# Editing a nanobody against a KfrA domain protein

The target is a KfrA N-terminal DNA-binding domain-containing protein from an unclassified Microbacterium.

Target sequence: MSIKPAAVSDDVFERVLAAIEVMAGSATLRRTKREIEKVAGLAHATVARAFAQDLREPTRYAINERFNALQGETGGLSAEGVEERNKDEQLEQGKERIKVLEGERAVHLQTIYALWLASQPDQSAAPIVRIKRPRSPNLQ

Starting nanobody, numbered sequentially along the chain: QVQLQESGGGLVQPGGSLRLSCAASGDDFVIIRMGWYRQSPGKQRELVATIGILGITKHVYSVKGRFTISRENAKNAWYLQMNSLKPEDTGVYYCHAKLLPGGDSWGQGTQVTVSS

This is the structural model for those sequences.
Amino acid sequence: MSIKPAAVSDDVFERVLAAIEVMAGSATLRRTKREIEKVAGLAHATVARAFAQDLREPTRYAINERFNALQGETGGLSAEGVEERNKDEQLEQGKERIKVLEGERAVHLQTIYALWLASQPDQSAAPIVRIKRPRSPNLQ
Amino acid sequence: QVQLQESGGGLVQPGGSLRLSCAASGDDFVIIRMGWYRQSPGKQRELVATIGILGITKHVYSVKGRFTISRENAKNAWYLQMNSLKPEDTGVYYCHAKLLPGGDSWGQGTQVTVSS
């Protein structure tokens, strides 16, 4: 015969809820259940039981609903972590845009050269030796 | 830490009213439950009323319907409105805060005397 586990107290739910609100107001705290354990000063098993109980028998504290709203699309990152991810994404997008623009520049240079060739009369009467090496940088 | 300061106690006739106030101050504190306790001469300190993080109140039976606990979260303050006071309500009233992640803070107490 197994002993029925004790119901989670109102004190535990209040501490979990307070932790969620502290985390919502913090730029640095991660938005995870592990962080709730630290902020609320509760054991992992106690927090797990509170969330499980709230899921089975929704309480006035609604900690599952509130935690899901807190976490949102952050993946558990803090507000600072989300901002850093966004900056990293913007940097990567910028790198890709530069790559695209460099490709377009190459095409434009090919087009300019082709137009230049098409506009050239065949005027090479004197023997001119064309040197493939780049010219000195002090000339454009 | 947190310091609690009560105010609003005094002498009042039976049937009268008083409003107690408690203000919390300090650095880096979170209060999860606010309360009022009282200690009558020759008795142990007893709970009067509490208000939790969701605003849910609890009152001891002897004051139910006469006393109302309330809070003002923006000011870190809570109040006890005491109506229809009786001589049995005489005592020292203490504000109390339950803190996160744990611990309690207490005020120094304010005297409430109800006498004809």

All structures and binding changes here come from computer predictions, not measurements.

## I32Q and L100I

What happens with glutamine in CDR1 and isoleucine in CDR3?

Result: Predicted affinity decreases sharply. The binder's Ile32 and Leu100 both rest against the target's Arg15 and Ala18, with Leu100 also reaching Val39 and Ala40. The variant cannot be placed reliably, so its contacts are unknown and the starting sequence remains the working design.

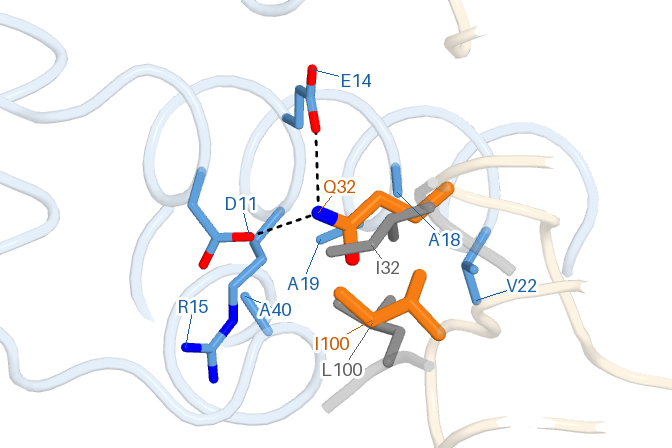
L100I and I32Q near target Arg15 and Ala18, with old side chains gray, new ones orange and target residues blue. Throughout, dashed lines are the polar contacts of just the one model drawn; the text goes by what most predictions agree on, which may be fewer bonds.

## G52P and L100F

Is there room for proline in CDR2 and phenylalanine in CDR3?

Result: The pair is predicted to be strongly deleterious and is dropped. The binder's Gly52 only grazes target Glu14, and the variant's position is uncertain. Proline may strain the loop, or phenylalanine may crowd the patch Leu100 occupies.

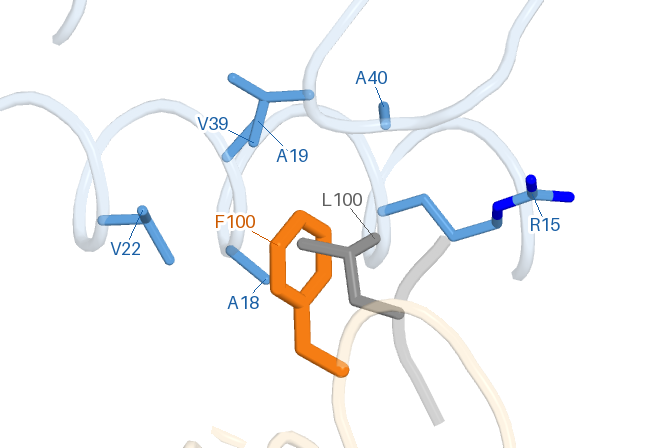
L100F with target Arg15, Ala18, Val39 and Ala40.

## I56Y and K98Y

How do tyrosines fare in CDR2 and CDR3?

Result: This variant is predicted to bind far more weakly, so neither stays. The binder's Ile56 leans on target Arg60, while its Lys98 brushes Asp11. No dependable complex emerges, though losing a positive charge near that aspartate could matter.

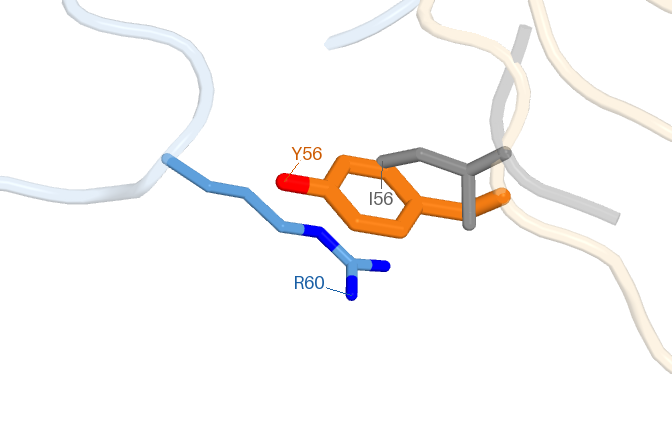
I56Y beside target Arg60.

## R33S and L100F

What if phenylalanine comes with serine in CDR1?

Result: Predicted affinity decreases, and the pair is discarded. Serine cannot reproduce the salt bridges from the binder's Arg33 to target Asp11 and Glu14. However, the new arrangement is unresolved, and phenylalanine may again be responsible.

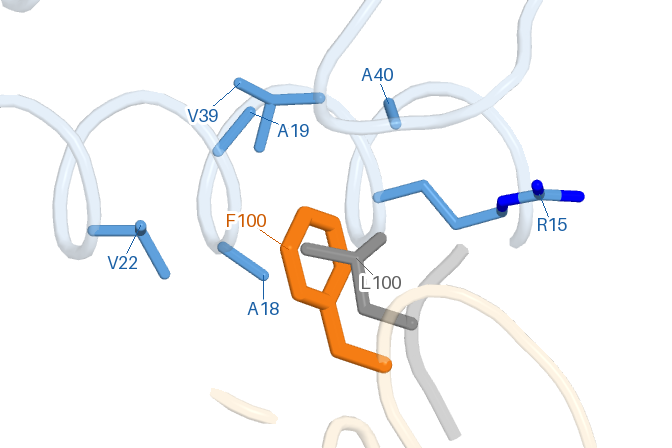
L100F near target Ala18, Ala19 and Val22.

## I32Y and P101Q

What do tyrosine in CDR1 and glutamine in CDR3 bring?

Result: The pair is predicted to be beneficial and enters the working design. Where Ile32 lay against target Arg15 and Ala18, Tyr32 covers Asp11, Glu14 and Arg15 and hydrogen-bonds to Asp11. The binder's Arg33 also settles against Asp11.

Gln101 gives up proline's backbone hydrogen bond to Arg15 and only skims target Lys38 and Val39. Tyrosine, offering both a broad ring and a hydroxyl, seems the likelier contributor, but neither edit is tested alone.

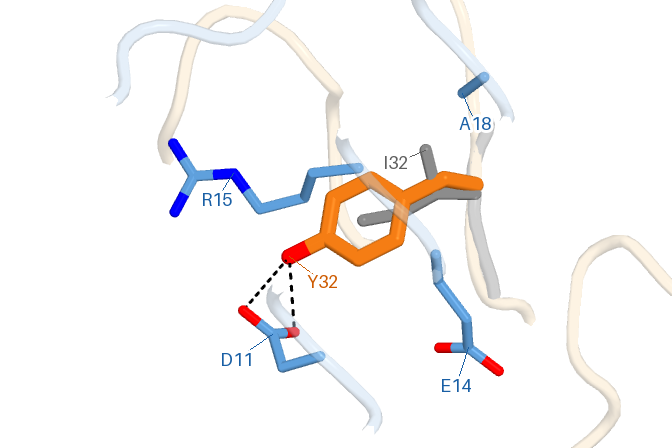
I32Y with target Asp11, Glu14, Arg15 and Ala18.

## V30D and Y32R

Can CDR1 take opposite charges?

Result: A large decrease in predicted affinity rules this pair out. The edits remove the binder's Val30, which touches target Val22, and the ring of Tyr32. The new geometry is uncertain, but aspartate plausibly suits a nonpolar neighbor poorly, and arginine could repel target Arg15.

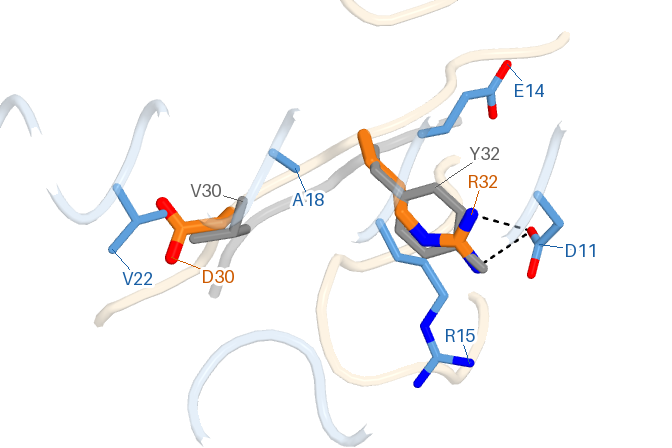
Y32R and V30D with target Asp11, Arg15 and Val22.

## K58Y and L100I

What follows from tyrosine in CDR2 alongside isoleucine in CDR3?

Result: The pair is predicted to be neutral and is not kept. Tyr58 loses lysine's salt bridge to target Asp10 and finds no lasting partner. Leu100 sat against target Arg15, Ala18 and Ala40; Ile100 covers Ala18, Ala19, Val39 and Ala40, and its backbone hydrogen-bonds to Arg15. The binder's Lys98 also pairs with Asp11, so gains may offset losses.

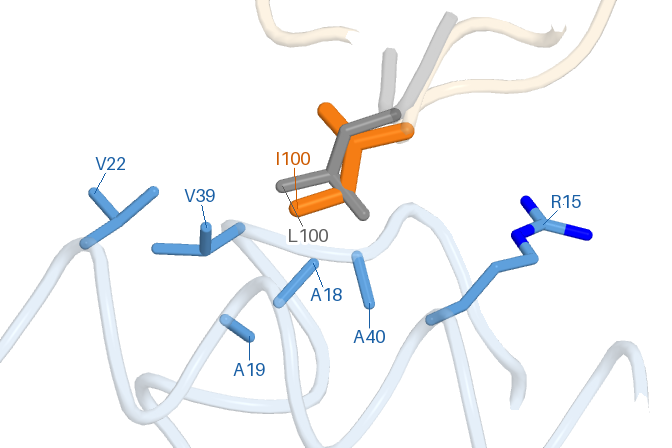
L100I with target Arg15, Ala18, Ala19, Val39 and Ala40.

## L54S and L100P

How does the binder respond when leucines in CDR2 and CDR3 become serine and proline?

Result: It is predicted to bind much more weakly, and both leucines stay. Ser54 keeps target Tyr61 and hydrogen-bonds to Glu14, but loses Leu17. Pro100 makes only glancing contact around Ala18 and Ala40, and the binder's Arg33 lets go of Asp11. The lost nonpolar packing probably outweighs the new bond.

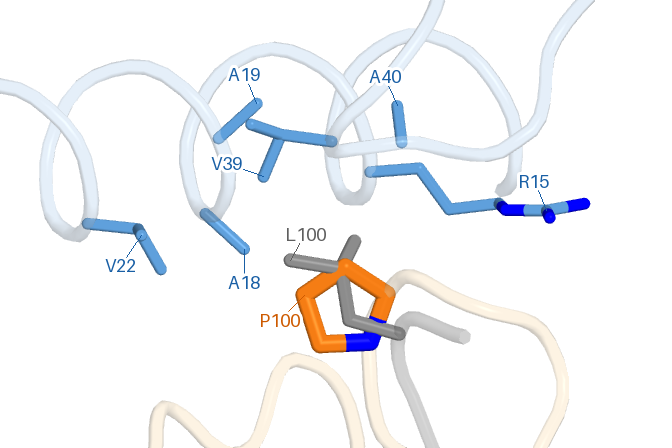
L100P near target Ala18, Val39 and Ala40.

## R33H and L54D

What about histidine in CDR1 with aspartate in CDR2?

Result: Predicted affinity is essentially unchanged, as is the working design. His33 replaces arginine's salt bridges with a hydrogen bond to target Glu14, while the binder's Lys98 takes up Asp11. Asp54 loses target Leu17 and sits near the like-charged Glu14, but keeps Tyr61 and forms a salt bridge with Arg60, which may compensate.

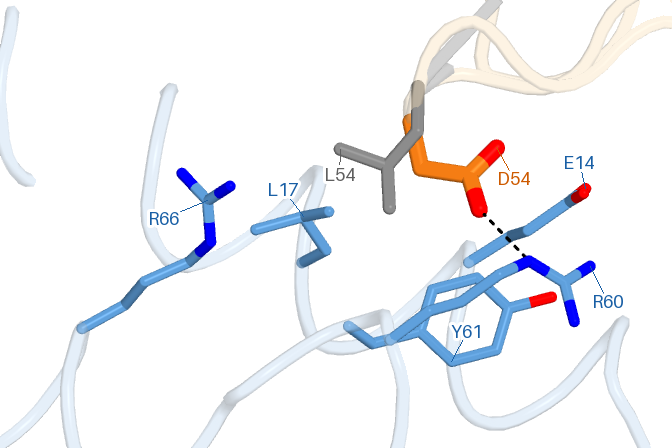
L54D among target Glu14, Leu17, Arg60 and Tyr61.

## K98E and L100R

What happens when CDR3 gains glutamate and arginine?

Result: The edits are predicted to be highly deleterious and are set aside. With no trustworthy complex, the old contacts offer only clues. Glu98 would put negative charge near target Asp11, and Arg100 would put positive charge beside Arg15, on a patch of alanines.

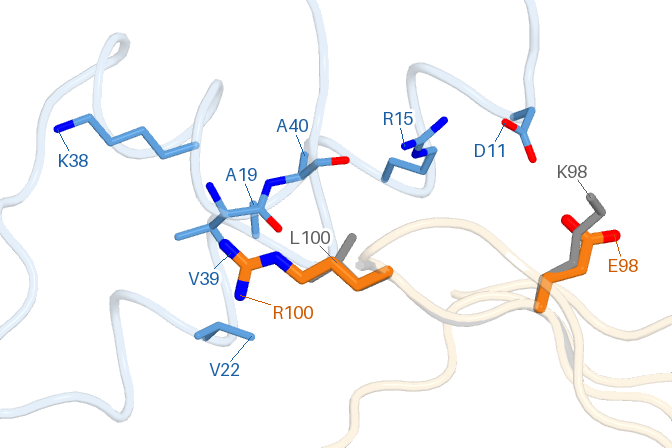
L100R and K98E laid onto the earlier design's pose, near target Asp11, Arg15 and Ala40.

## Y32W and L100G

Can a larger ring in CDR1 go with glycine in CDR3?

Result: Predicted affinity decreases steeply, so the working design stands. The variant's placement is doubtful. Tryptophan lacks the hydroxyl that Tyr32 can offer target Asp11 and may be too bulky, while glycine has no side chain to cover Ala18 and Ala40.

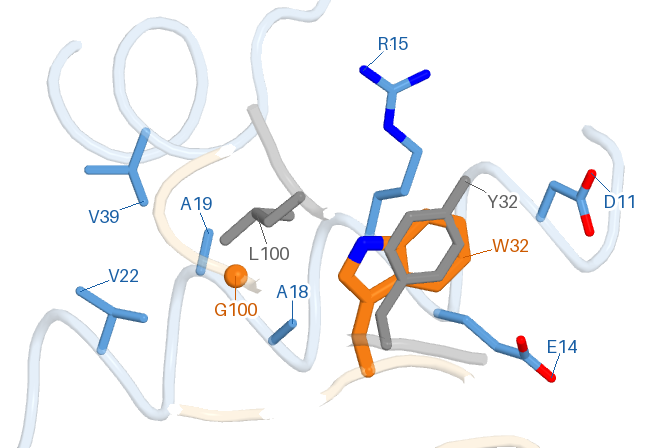
Y32W and L100G with target Asp11, Arg15 and Ala18.

## R33G and I56L

What changes with glycine in CDR1 and leucine in CDR2?

Result: The variant is predicted to bind about as tightly and is not adopted. Leu56 rests on target Arg60 just as isoleucine did. Gly33 loses the salt bridges to Asp11 and Glu14, but the binder's Lys98 again pairs with Asp11. Arg33 therefore looks dispensable here, perhaps because lysine can stand in.

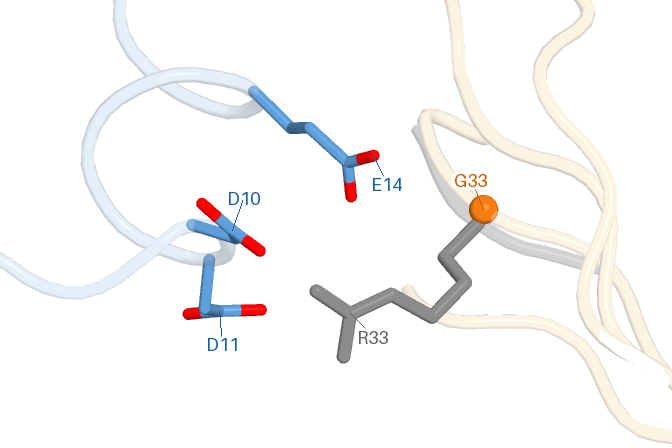
R33G near target Asp10, Asp11 and Glu14.

## Y32E and R33Q

How do glutamate and glutamine fare side by side in CDR1?

Result: They are predicted to be severely deleterious and go no further. The binder's Tyr32 and Arg33 both engage target Asp11 and Glu14. No reliable arrangement is found, but adding negative charge while removing positive charge would be expected to repel this acidic patch.

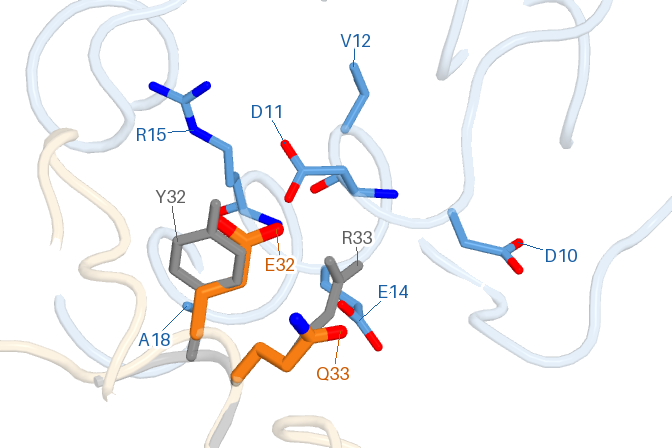
Y32E and R33Q laid onto the earlier design's pose, near target Asp11, Glu14 and Arg15.

## L54W and K58R

Does CDR2 accommodate bigger side chains?

Result: This variant is predicted to bind more weakly and is dropped. Trp54 keeps target Leu17 but trades Tyr61 for Arg66. Arg58 retains the salt bridge to Asp10 and hydrogen-bonds to Tyr61, yet approaches the positive Arg60. That repulsion or the altered packing could explain the decline.

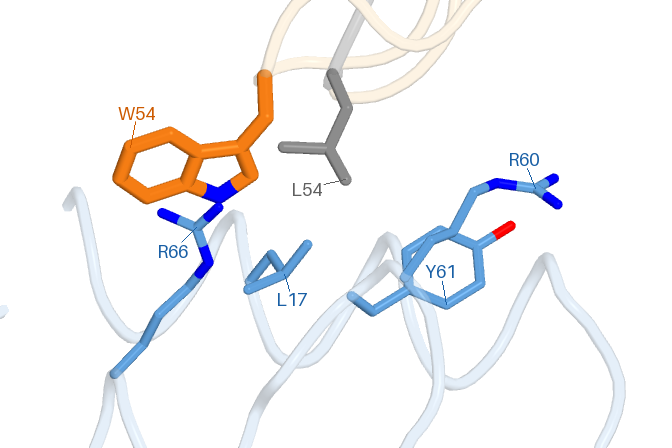
L54W with target Leu17, Arg60, Tyr61 and Arg66.

## I56K and L100I

What if isoleucine in CDR3 is paired with lysine in CDR2?

Result: The predicted effect is neutral, and neither edit is retained. Ile100 again extends leucine's reach to target Ala19 and Val39 and bonds to Arg15 through its backbone. Lys56 still lies against target Arg60, now with a like charge, and the binder's Lys58 loses Asp10. These costs may cancel any gain.

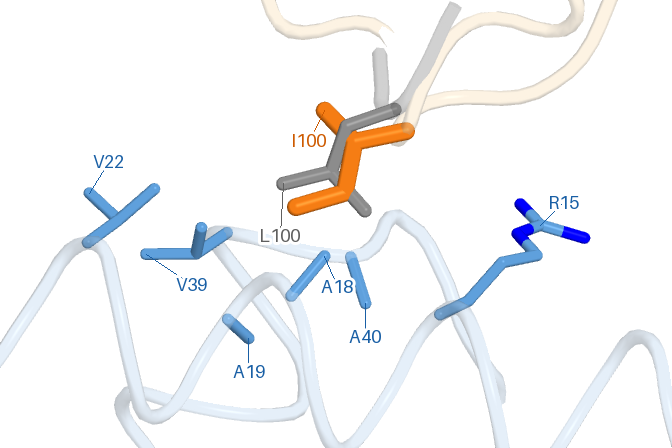
L100I near target Arg15, Ala19 and Val39.

## G52N and L100I

And if its partner in CDR2 is asparagine?

Result: Predicted affinity increases, and both edits join the working design. Where glycine hardly reached target Glu14, Asn52 presses against it and forms a hydrogen bond, a natural role for an amide beside a carboxylate. Ile100 repeats its wider contacts, and the binder's Gln101 bonds to the backbone of target Lys38, although Lys58 loses Asp10.

The same CDR3 contacts appeared in neutral variants, which points toward asparagine without isolating its effect.

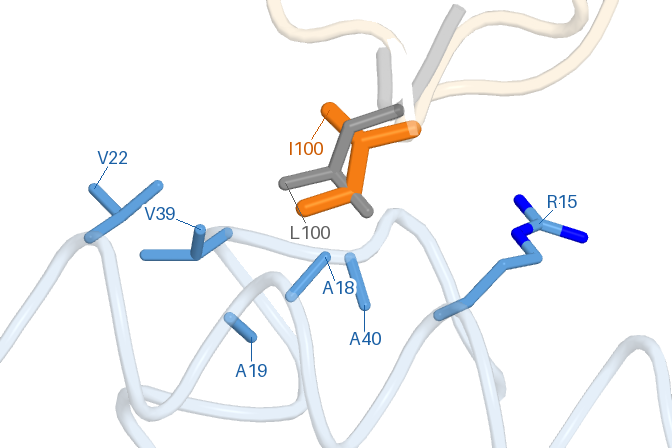
L100I with target Arg15, Ala18, Ala19 and Ala40.

## Y32T and L99F

What comes of threonine in CDR1 and phenylalanine in CDR3?

Result: The variant is predicted to bind more tightly and becomes the working design. Thr32 stays against target Glu14 and Arg15 but loses tyrosine's hold on Asp11. Phe99 just brushes Arg15, where leucine had no stable contact. The binder's Arg33 also loses Asp11, and Ile100 leaves Val39 and Ala40. These contacts do not explain the gain.

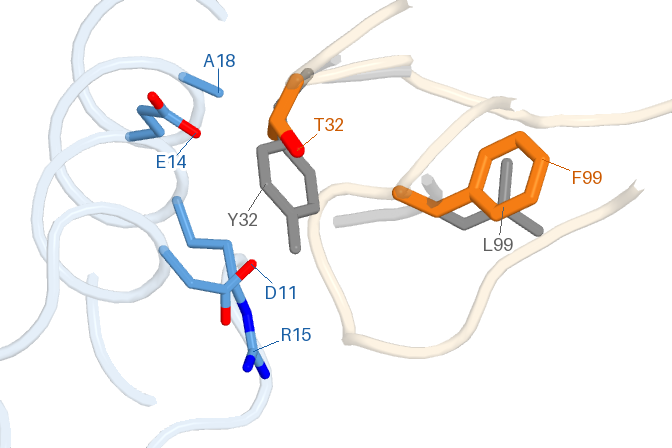
Y32T and L99F with target Asp11, Glu14, Arg15 and Ala18.

## The final design

The best design carries I32T, G52N, L99F, L100I and P101Q. Its interface is confidently modelled, and it is predicted to bind far more tightly than the start.

Final sequence: QVQLQESGGGLVQPGGSLRLSCAASGDDFVITRMGWYRQSPGKQRELVATINILGITKHVYSVKGRFTISRENAKNAWYLQMNSLKPEDTGVYYCHAKFIQGGDSWGQGTQVTVSS

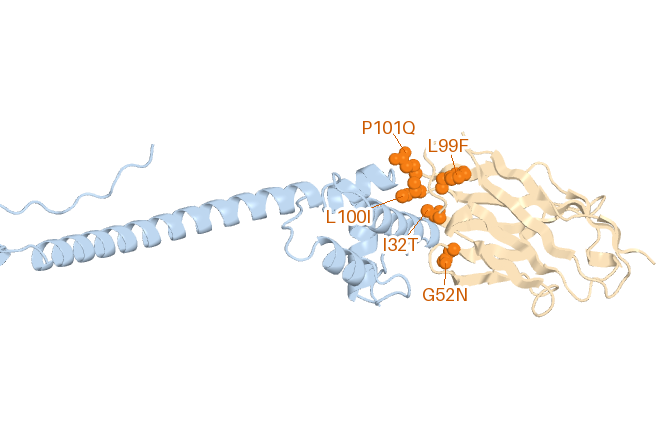
The whole final complex, with the target pale blue, the binder pale orange and side chains that differ from the start as orange spheres.

## What this target wants

Because the edits come in pairs, preferences at single positions are inferences. The predictions favor polar and positive partners for the target's acidic helix face. In the final binder, Asn52 and Arg33 meet Glu14, Lys98 pairs with Asp11, and Lys58 pairs with Asp10. Arg33 and Lys58 can be replaced in some combinations, whereas both variants lacking Lys98 fare badly. Position 32 does best with threonine or tyrosine against Glu14 and Arg15.

Further along, the predictions favor branched nonpolar side chains. The binder's Ile53 lies across target Glu14, Leu17, Ala18 and Glu21, Leu54 meets Leu17 and Tyr61, and Ile56 rests on Arg60, though the latter two positions tolerate some alternatives. Ile100 covers Ala18 and Ala19. Both it and Gln101 bond to Arg15 through their backbones, and Gln101 also bonds to the target backbone at Lys38 and Val39.

The predictions argue against adding negative charge near target Asp11 and Glu14 without a compensating partner. They also disfavor the variants with glutamine, arginine, glutamate or tryptophan at binder position 32, and those with phenylalanine, proline, arginine or glycine at position 100.